Designing a minibinder against a TfoX N-terminal domain-containing protein

The target is a TfoX N-terminal domain-containing protein from the Terrabacteria group.

Target sequence: MDPEERFTSLVDEFAGLAGVTVPEQCTRRGFGSGALKVNGSIFAMLTGGRLVVKLPRTRVESLVGSGMGGRFEAGKGRPMKEWLTVTVDDDLTWLSLAREALEFVGSRRPAPR

Starting binder: GLPFEERVELFYRDGYLYLRDDEGREIRPFADPGSKPRARRILLRIRERVERLPDTPETRRRLRHVGQLLLMLRAAFEEYEEEERARQ

Structure prediction before any mutation:
Amino acid sequence: MDPEERFTSLVDEFAGLAGVTVPEQCTRRGFGSGALKVNGSIFAMLTGGRLVVKLPRTRVESLVGSGMGGRFEAGKGRPMKEWLTVTVDDDLTWLSLAREALEFVGSRRPAPR
Amino acid sequence: GLPFEERVELFYRDGYLYLRDDEGREIRPFADPGSKPRARRILLRIRERVERLPDTPETRRRLRHVGQLLLMLRAAFEEYEEEERARQ
């Protein structure tokens, strides 16, 4: 399946959930806002044909160590420790990791709890 | 051929991503403090220019790359701001 089609299907799984904002349009030209957000914060996005999700640092380290992905890189500069680029090309894996990211990012937006 | 993003208004050197503005000034959006607003403006301008090009596989690749950089820049800003708040 084309990664963009897979991401569109993923977005549909999160539409309507409390606090979740889906991309305004899931079009091939809408790259500037092609991210899933909860309470205004990005938890998942499609970059370079791969899913990128925000997860706790230790979870990212574990997933990298087990071969599920790599650290998200934008070149040298300040490292991004809580982002994983998923290397597994599988619908269920993408959904599971995006759900973890939703819970992580959604729980970190404290005020008010 | 050579990646078009390295030859036009963005390129990599010594592992850093650079963006170049209309005046020829180079910035490193993920390394230089305070570069975020200018980096966003440069990337948005690049996107507008590429959007006016014919719809070819090459144009689609350029649009995807610029869109990717805009997302990466946004994600980086959000993480950096969260880390700043956690230190306070």

Nothing here has been measured: all structures and effects on binding are computed predictions.

1. Does R64P+E78W weaken or strengthen binding relative to the starting binder, our first reference? It is predicted to weaken it greatly. In the reference, binder Arg64 grazes target Glu4 and Phe31, and binder Glu78 lies lightly against target Gly40, Ser41 and Ile42. The mutant cannot be placed reliably. Both replacements are in the binder's second helix, which proline may disrupt, while tryptophan may crowd the interface.

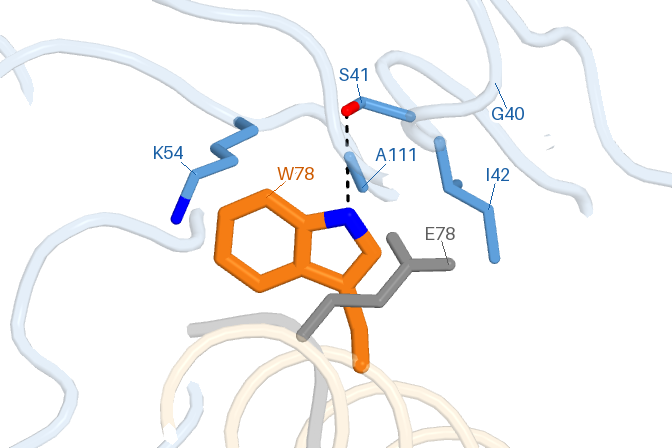
E78W near target Gly40, Ser41 and Ile42, with the old side chain gray, the new one orange and target residues blue. In every panel, a dashed line is a polar contact in that particular model; some don't hold up in repeat predictions, and the text doesn't count them.

2. How does L71F+E79H compare with the reference? It probably underperforms by a wide margin. Binder Leu71 rests against target Gly34 and Met45, while binder Glu79 contacts target Met80 and hydrogen-bonds to Trp83 and the Lys81 backbone. No dependable complex emerges for the mutant. Phenylalanine may be too bulky here, or histidine may miss those bonds.

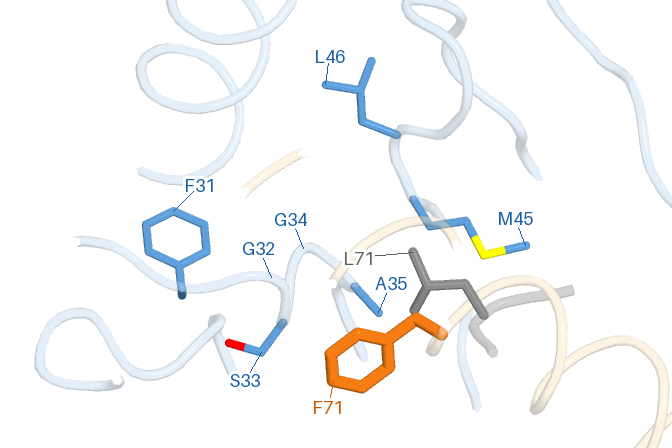
L71F beside target Ser33, Gly34 and Met45.

3. Is E51W+A75M+Y80Q a good or bad idea for binding? Neither, really: predicted binding holds steady, and the reference stays. Trp51, in the binder's first helix, meets target Arg28 and Arg29. Binder Met75 keeps alanine's contact with target Trp83 and also reaches Met45 and Phe72, while binder Gln80 loses a faint contact with target Arg78. The added contacts bring no evident net benefit.

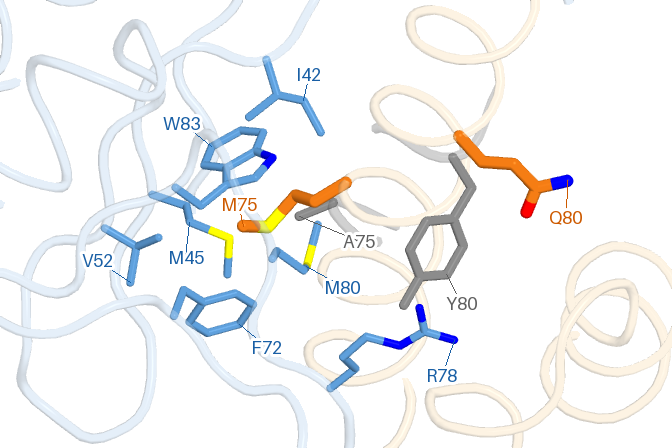
A75M+Y80Q with target Met45, Phe72, Arg78 and Trp83.

4. What is the verdict on D14E+A75F? Unfavourable; modelled binding goes down. In the reference, the binder's loop residue Asp14 makes a backbone hydrogen bond with target Lys76, and binder Ala75 sits against target Trp83. The mutant's placement is uncertain. A rigid phenyl ring might fit poorly where flexible methionine is tolerated, though the loop replacement could also matter.

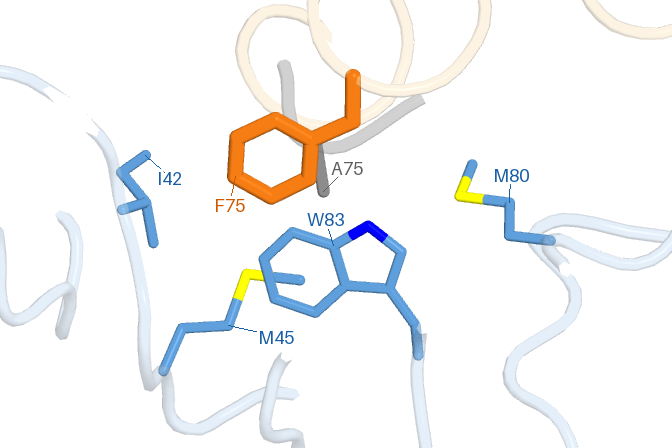
A75F among target Ile42, Met45, Met80 and Trp83.

5. Should Y16Q+R74Y bind worse than the reference? No, it is expected to bind about the same, and is not kept. Binder Tyr74 preserves contact with target Ile42 and removes a positive charge near target Lys37. On the binder's second strand, Gln16 loses tyrosine's contact with target Lys76. Reduced repulsion may offset this and other lost contacts.

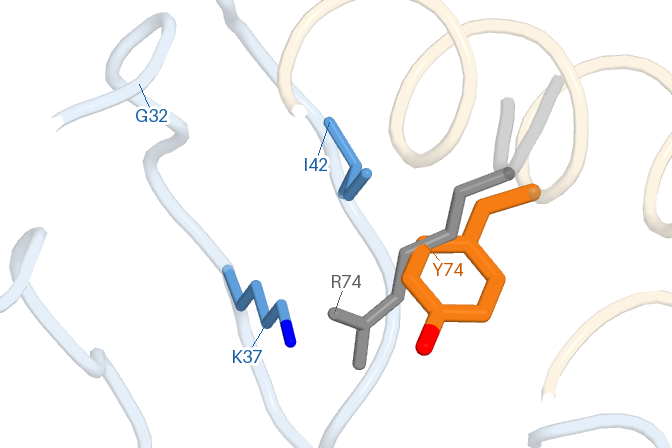
R74Y near target Gly32, Lys37 and Ile42.

6. Is K36Y+Q68E+Y80R a gain, a loss or neutral? A large predicted gain, making this mutant the reference. Binder Gln68 leans on target Thr47, whereas Glu68 hydrogen-bonds to the target's Gly48 backbone. A carboxylate is a good partner for a backbone NH, and neither Tyr36 nor Arg80 of the binder holds a steady target contact. That suggests Glu68 matters most, although its effect is not isolated.

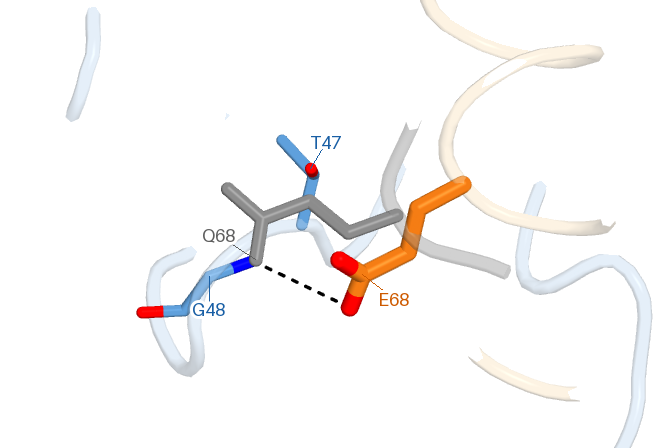
Q68E beside target Thr47 and Gly48.

7. Does G15A+F30Q+E81R loosen or tighten the association? It loosens it sharply in the prediction. In the reference, binder Phe30 reaches from a loop to target Ala74 and Gly75, binder Gly15 skims target Lys76, and binder Glu81 contacts target Pro112. The mutant finds no convincing position. Losing the aromatic surface or glycine's flexibility could contribute, as could reversing the charge.

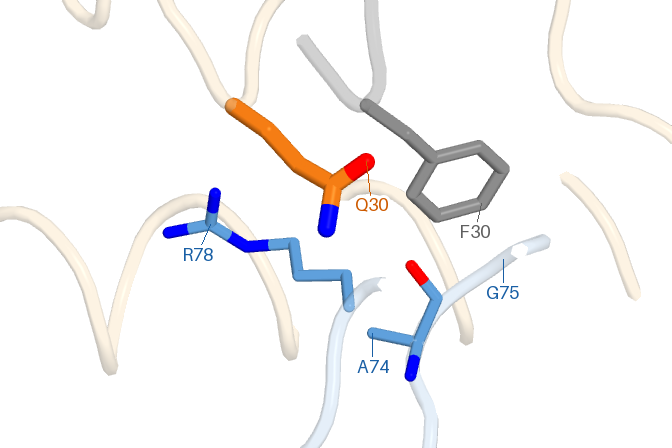
F30Q laid onto the earlier design's pose, with target Ala74, Gly75 and Arg78.

8. How does V50E+E68S measure up? It probably falls far short of the reference. Binder Val50 only brushes target Arg29, while binder Glu68 supplies the bond to target Gly48. Serine is uncharged and may be too short to reach that backbone, but with no trustworthy structure for the mutant, this remains an inference.

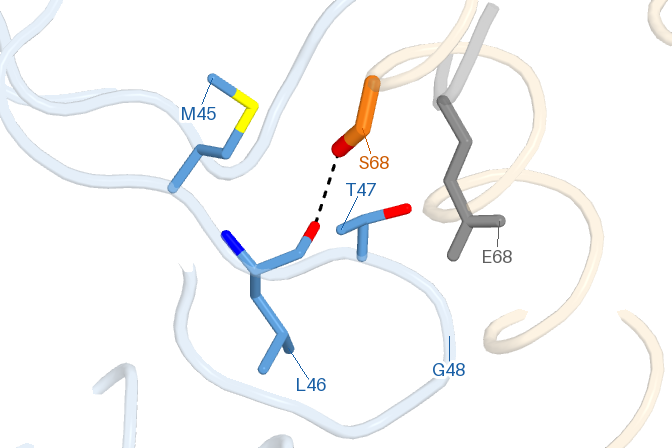
E68S with target Met45, Leu46, Thr47 and Gly48.

9. E79I+R80H: good idea or bad? Good; predicted affinity rises, and this becomes the reference. Binder Ile79 gives up glutamate's hydrogen bonds to the target backbone and lies against nonpolar target Met80 and Trp83. Binder His80, like the arginine before it, has no lasting partner. The binder also shifts: its Asp14 and Tyr16 release target Lys76, and its first-strand Leu10 and Tyr12 pair with that residue backbone to backbone. The improvement may owe much to this rearrangement.

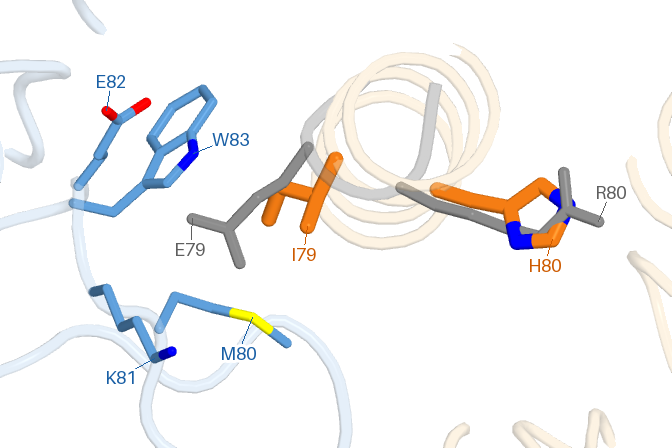
E79I+R80H near target Met80, Lys81, Glu82 and Trp83.

10. What verdict does R47L+E68Q+A75Y earn? Strongly unfavourable; computed binding drops steeply. Binder Arg47 has no stable target contact to lose, but Glu68 engages target Thr47 and Gly48, and binder Ala75 meets target Trp83. The mutant's binding mode is unresolved. Glutamine may weaken the backbone bond, and tyrosine may overfill alanine's space.

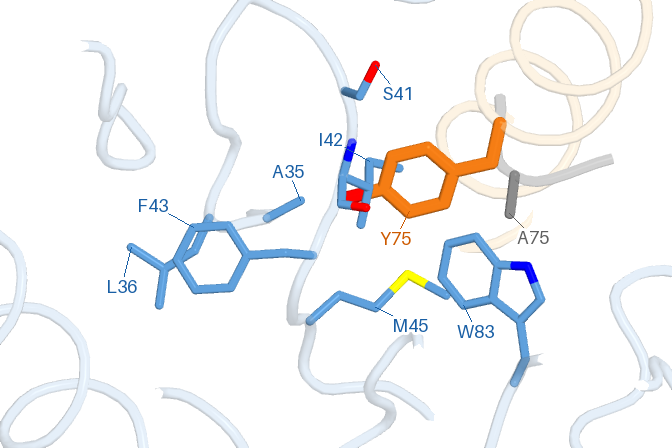
A75Y laid onto the earlier design's pose, with target Ile42, Met45 and Trp83.

11. Would Y12L+R64E+E81L bind worse than the reference? Yes, it is predicted to be far worse. Binder Tyr12 spreads across target Gly75, Arg78 and Met80, binder Arg64 forms a salt bridge with target Glu4, and binder Glu81 touches target Pro112. No reliable arrangement is found for the mutant. Leucine offers less surface than tyrosine, and R64E plausibly turns attraction into repulsion.

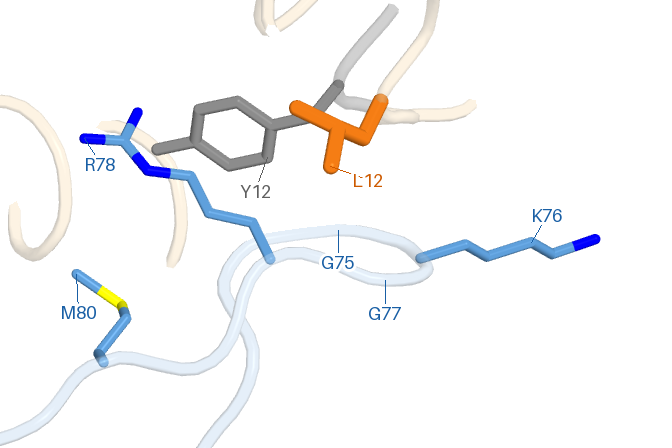
Y12L beside target Gly75, Lys76, Arg78 and Met80.

12. Does L53E+M72K+I79E count as gain, loss or neutral? A computed gain, and all three replacements carry forward. The binder's loop residue 53, previously unengaged, makes a backbone hydrogen bond with target Arg29, and binder Glu51 and Thr59 also bond to that arginine. Binder Lys72 retains methionine's contacts with target Phe72 and Ala74, presumably through its hydrocarbon stem. Binder Glu79 keeps target Met80 but loses Trp83, so isoleucine seems dispensable. The bonds around target Arg29 may explain the gain.

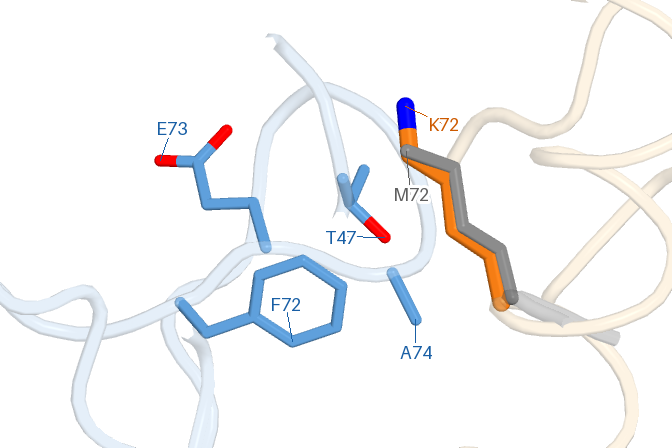
M72K with target Thr47, Phe72, Glu73 and Ala74.

13. Does E68R+A75L+E79N strengthen or weaken the complex? It is expected to weaken it severely. Binder Arg68 still touches target Thr47 but loses the Gly48 bond, consistent with a side chain that donates hydrogen bonds rather than accepting them. Binder Leu75 adds contacts with target Ile42 and Met45, and binder Asn79 stays on target Met80. Meanwhile, binder Glu9 and Leu10 let go of target Lys76. The extra nonpolar contact apparently cannot compensate.

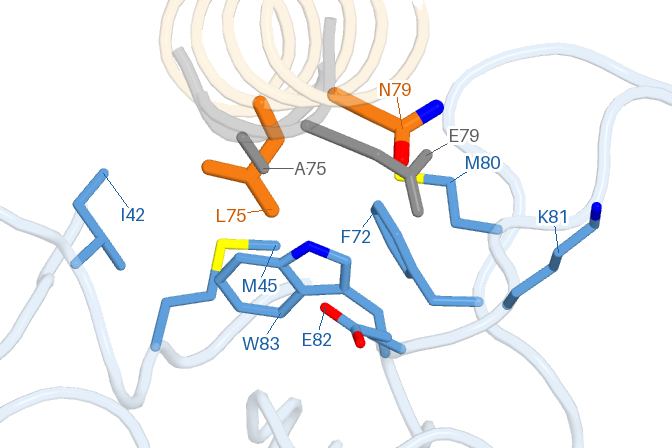
A75L+E79N among target Ile42, Met45, Met80 and Trp83.

14. How does L17I+E68Q fare against the reference? It probably underperforms. Ile17, on the binder's second strand, makes fuller contact with target Gly75 than leucine does. Binder Gln68 remains against target Thr47 but no longer bonds to the Gly48 backbone. That missing bond is the likelier cause, since a neutral amide is a weaker acceptor than a carboxylate.

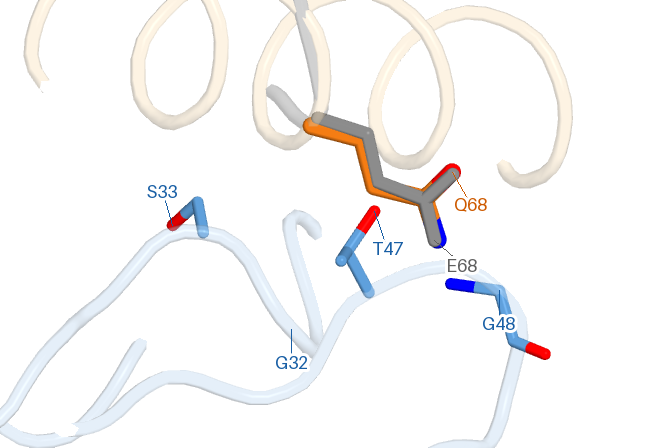
E68Q near target Gly32, Ser33, Thr47 and Gly48.

15. Is E53D+A76W+E78I a good move or a bad one? Bad; predicted binding falls a long way. Binder Asp53 keeps the backbone bond with target Arg29, and binder Trp76 gains contact across target Ala74, Arg78 and Met80. Binder Ile78 meets target Ile42, Lys54 and Trp83, but cannot make glutamate's hydrogen bond to the Ile42 backbone. Bonds from binder Leu10 to target Lys76 and from binder Thr59 to target Arg29 also vanish, suggesting that the new side chains disturb the wider fit.

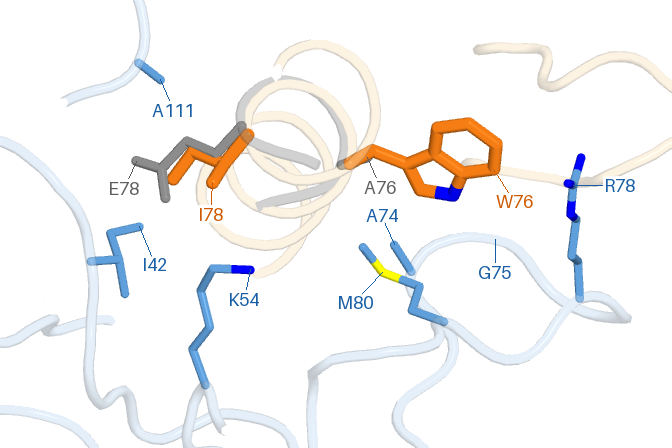
A76W+E78I with target Ile42, Lys54, Ala74, Arg78 and Met80.

16. What is the verdict for E68I+A75M+E81P? Very unfavourable; modelled binding is much lower. The replaced residues contact target Thr47 and Gly48, Trp83, and Pro112, respectively, and the mutant has no well-defined placement. Isoleucine's side chain cannot hydrogen-bond, and proline may distort the second helix. A75M is tolerated in mutant 3, so the other replacements are the stronger suspects.

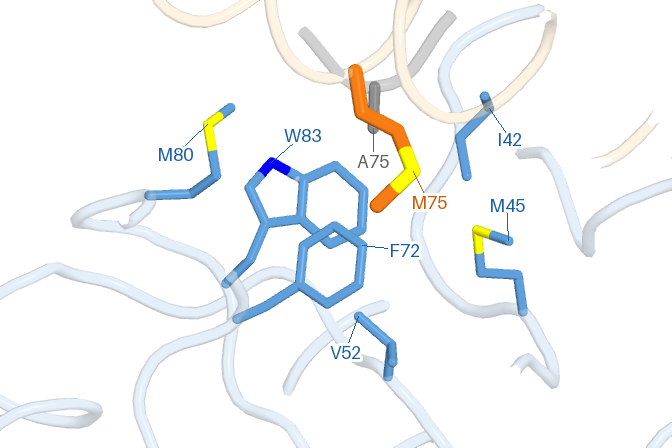
A75M among target Ile42, Met45, Phe72 and Trp83.

17. Should E9H+F11Y+E82R bind less well than the reference? Yes, weaker binding is predicted. On the binder's first strand, His9 loses glutamate's salt bridge with target Lys76, while Tyr11 remains as peripheral as phenylalanine. Binder Arg82 trades salt bridges with target Lys54 and Arg108 for a positive charge beside both. Poorer charge matching is a plausible explanation.

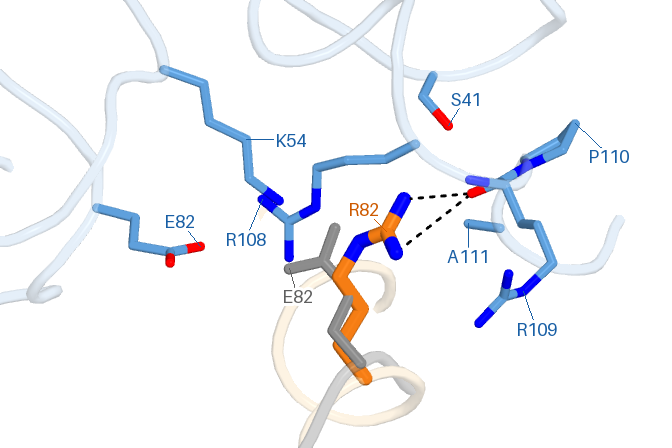
E82R near target Lys54, Glu82 and Arg108.

The best design overall is mutant 12, predicted to bind far better than the start. It carries K36Y+L53E+Q68E+M72K+Y80H, with position 79 back at its original glutamate.

Final binder: GLPFEERVELFYRDGYLYLRDDEGREIRPFADPGSYPRARRILLRIRERVEREPDTPETRRRLRHVGELLLKLRAAFEEHEEEERARQ

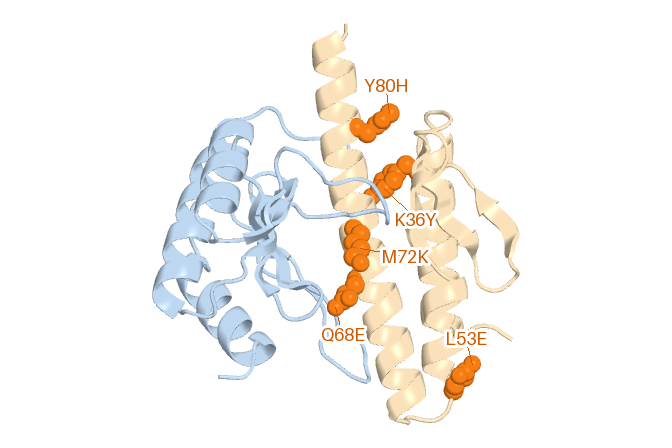
The whole final complex, with the target pale blue, the binder pale orange and side chains that differ from the start as orange spheres.

What does this target want from a binder? The predictions favour a second helix with well-placed acidic side chains. The best-supported is binder Glu68, which bonds to the target's Gly48 backbone: every mutant that replaces it does worse, though none changes it alone. Binder Glu78 similarly bonds to the target's Ile42 backbone, binder Glu82 pairs with target Lys54 and Arg108, and binder Glu81 rests on target Pro112.

In the middle of that helix, modest nonpolar surfaces appear sufficient: binder Leu71 against target Met45, and small binder Ala75 against target Trp83. Methionine or lysine at binder position 72 can cover target Phe72, and glutamate or isoleucine at 79 can meet target Met80.

Two target loops provide further anchors. The one bearing Lys76 takes a salt bridge from binder Glu9, backbone bonds from binder Leu10 and Tyr12, and close contact with that tyrosine. Target Arg29 is held by binder Glu51, Glu53, Asp55, Thr59 and Leu63, partly through backbone bonds.

With the caution that replacements always come in groups, the predictions disfavour proline in the second helix, aromatic rings at binder positions 71 and 75, hydrophobic replacements for binder Glu78, and charge reversals at binder positions 64, 68, 81 and 82. They favour preserving the polar anchors over adding bulk for more contact.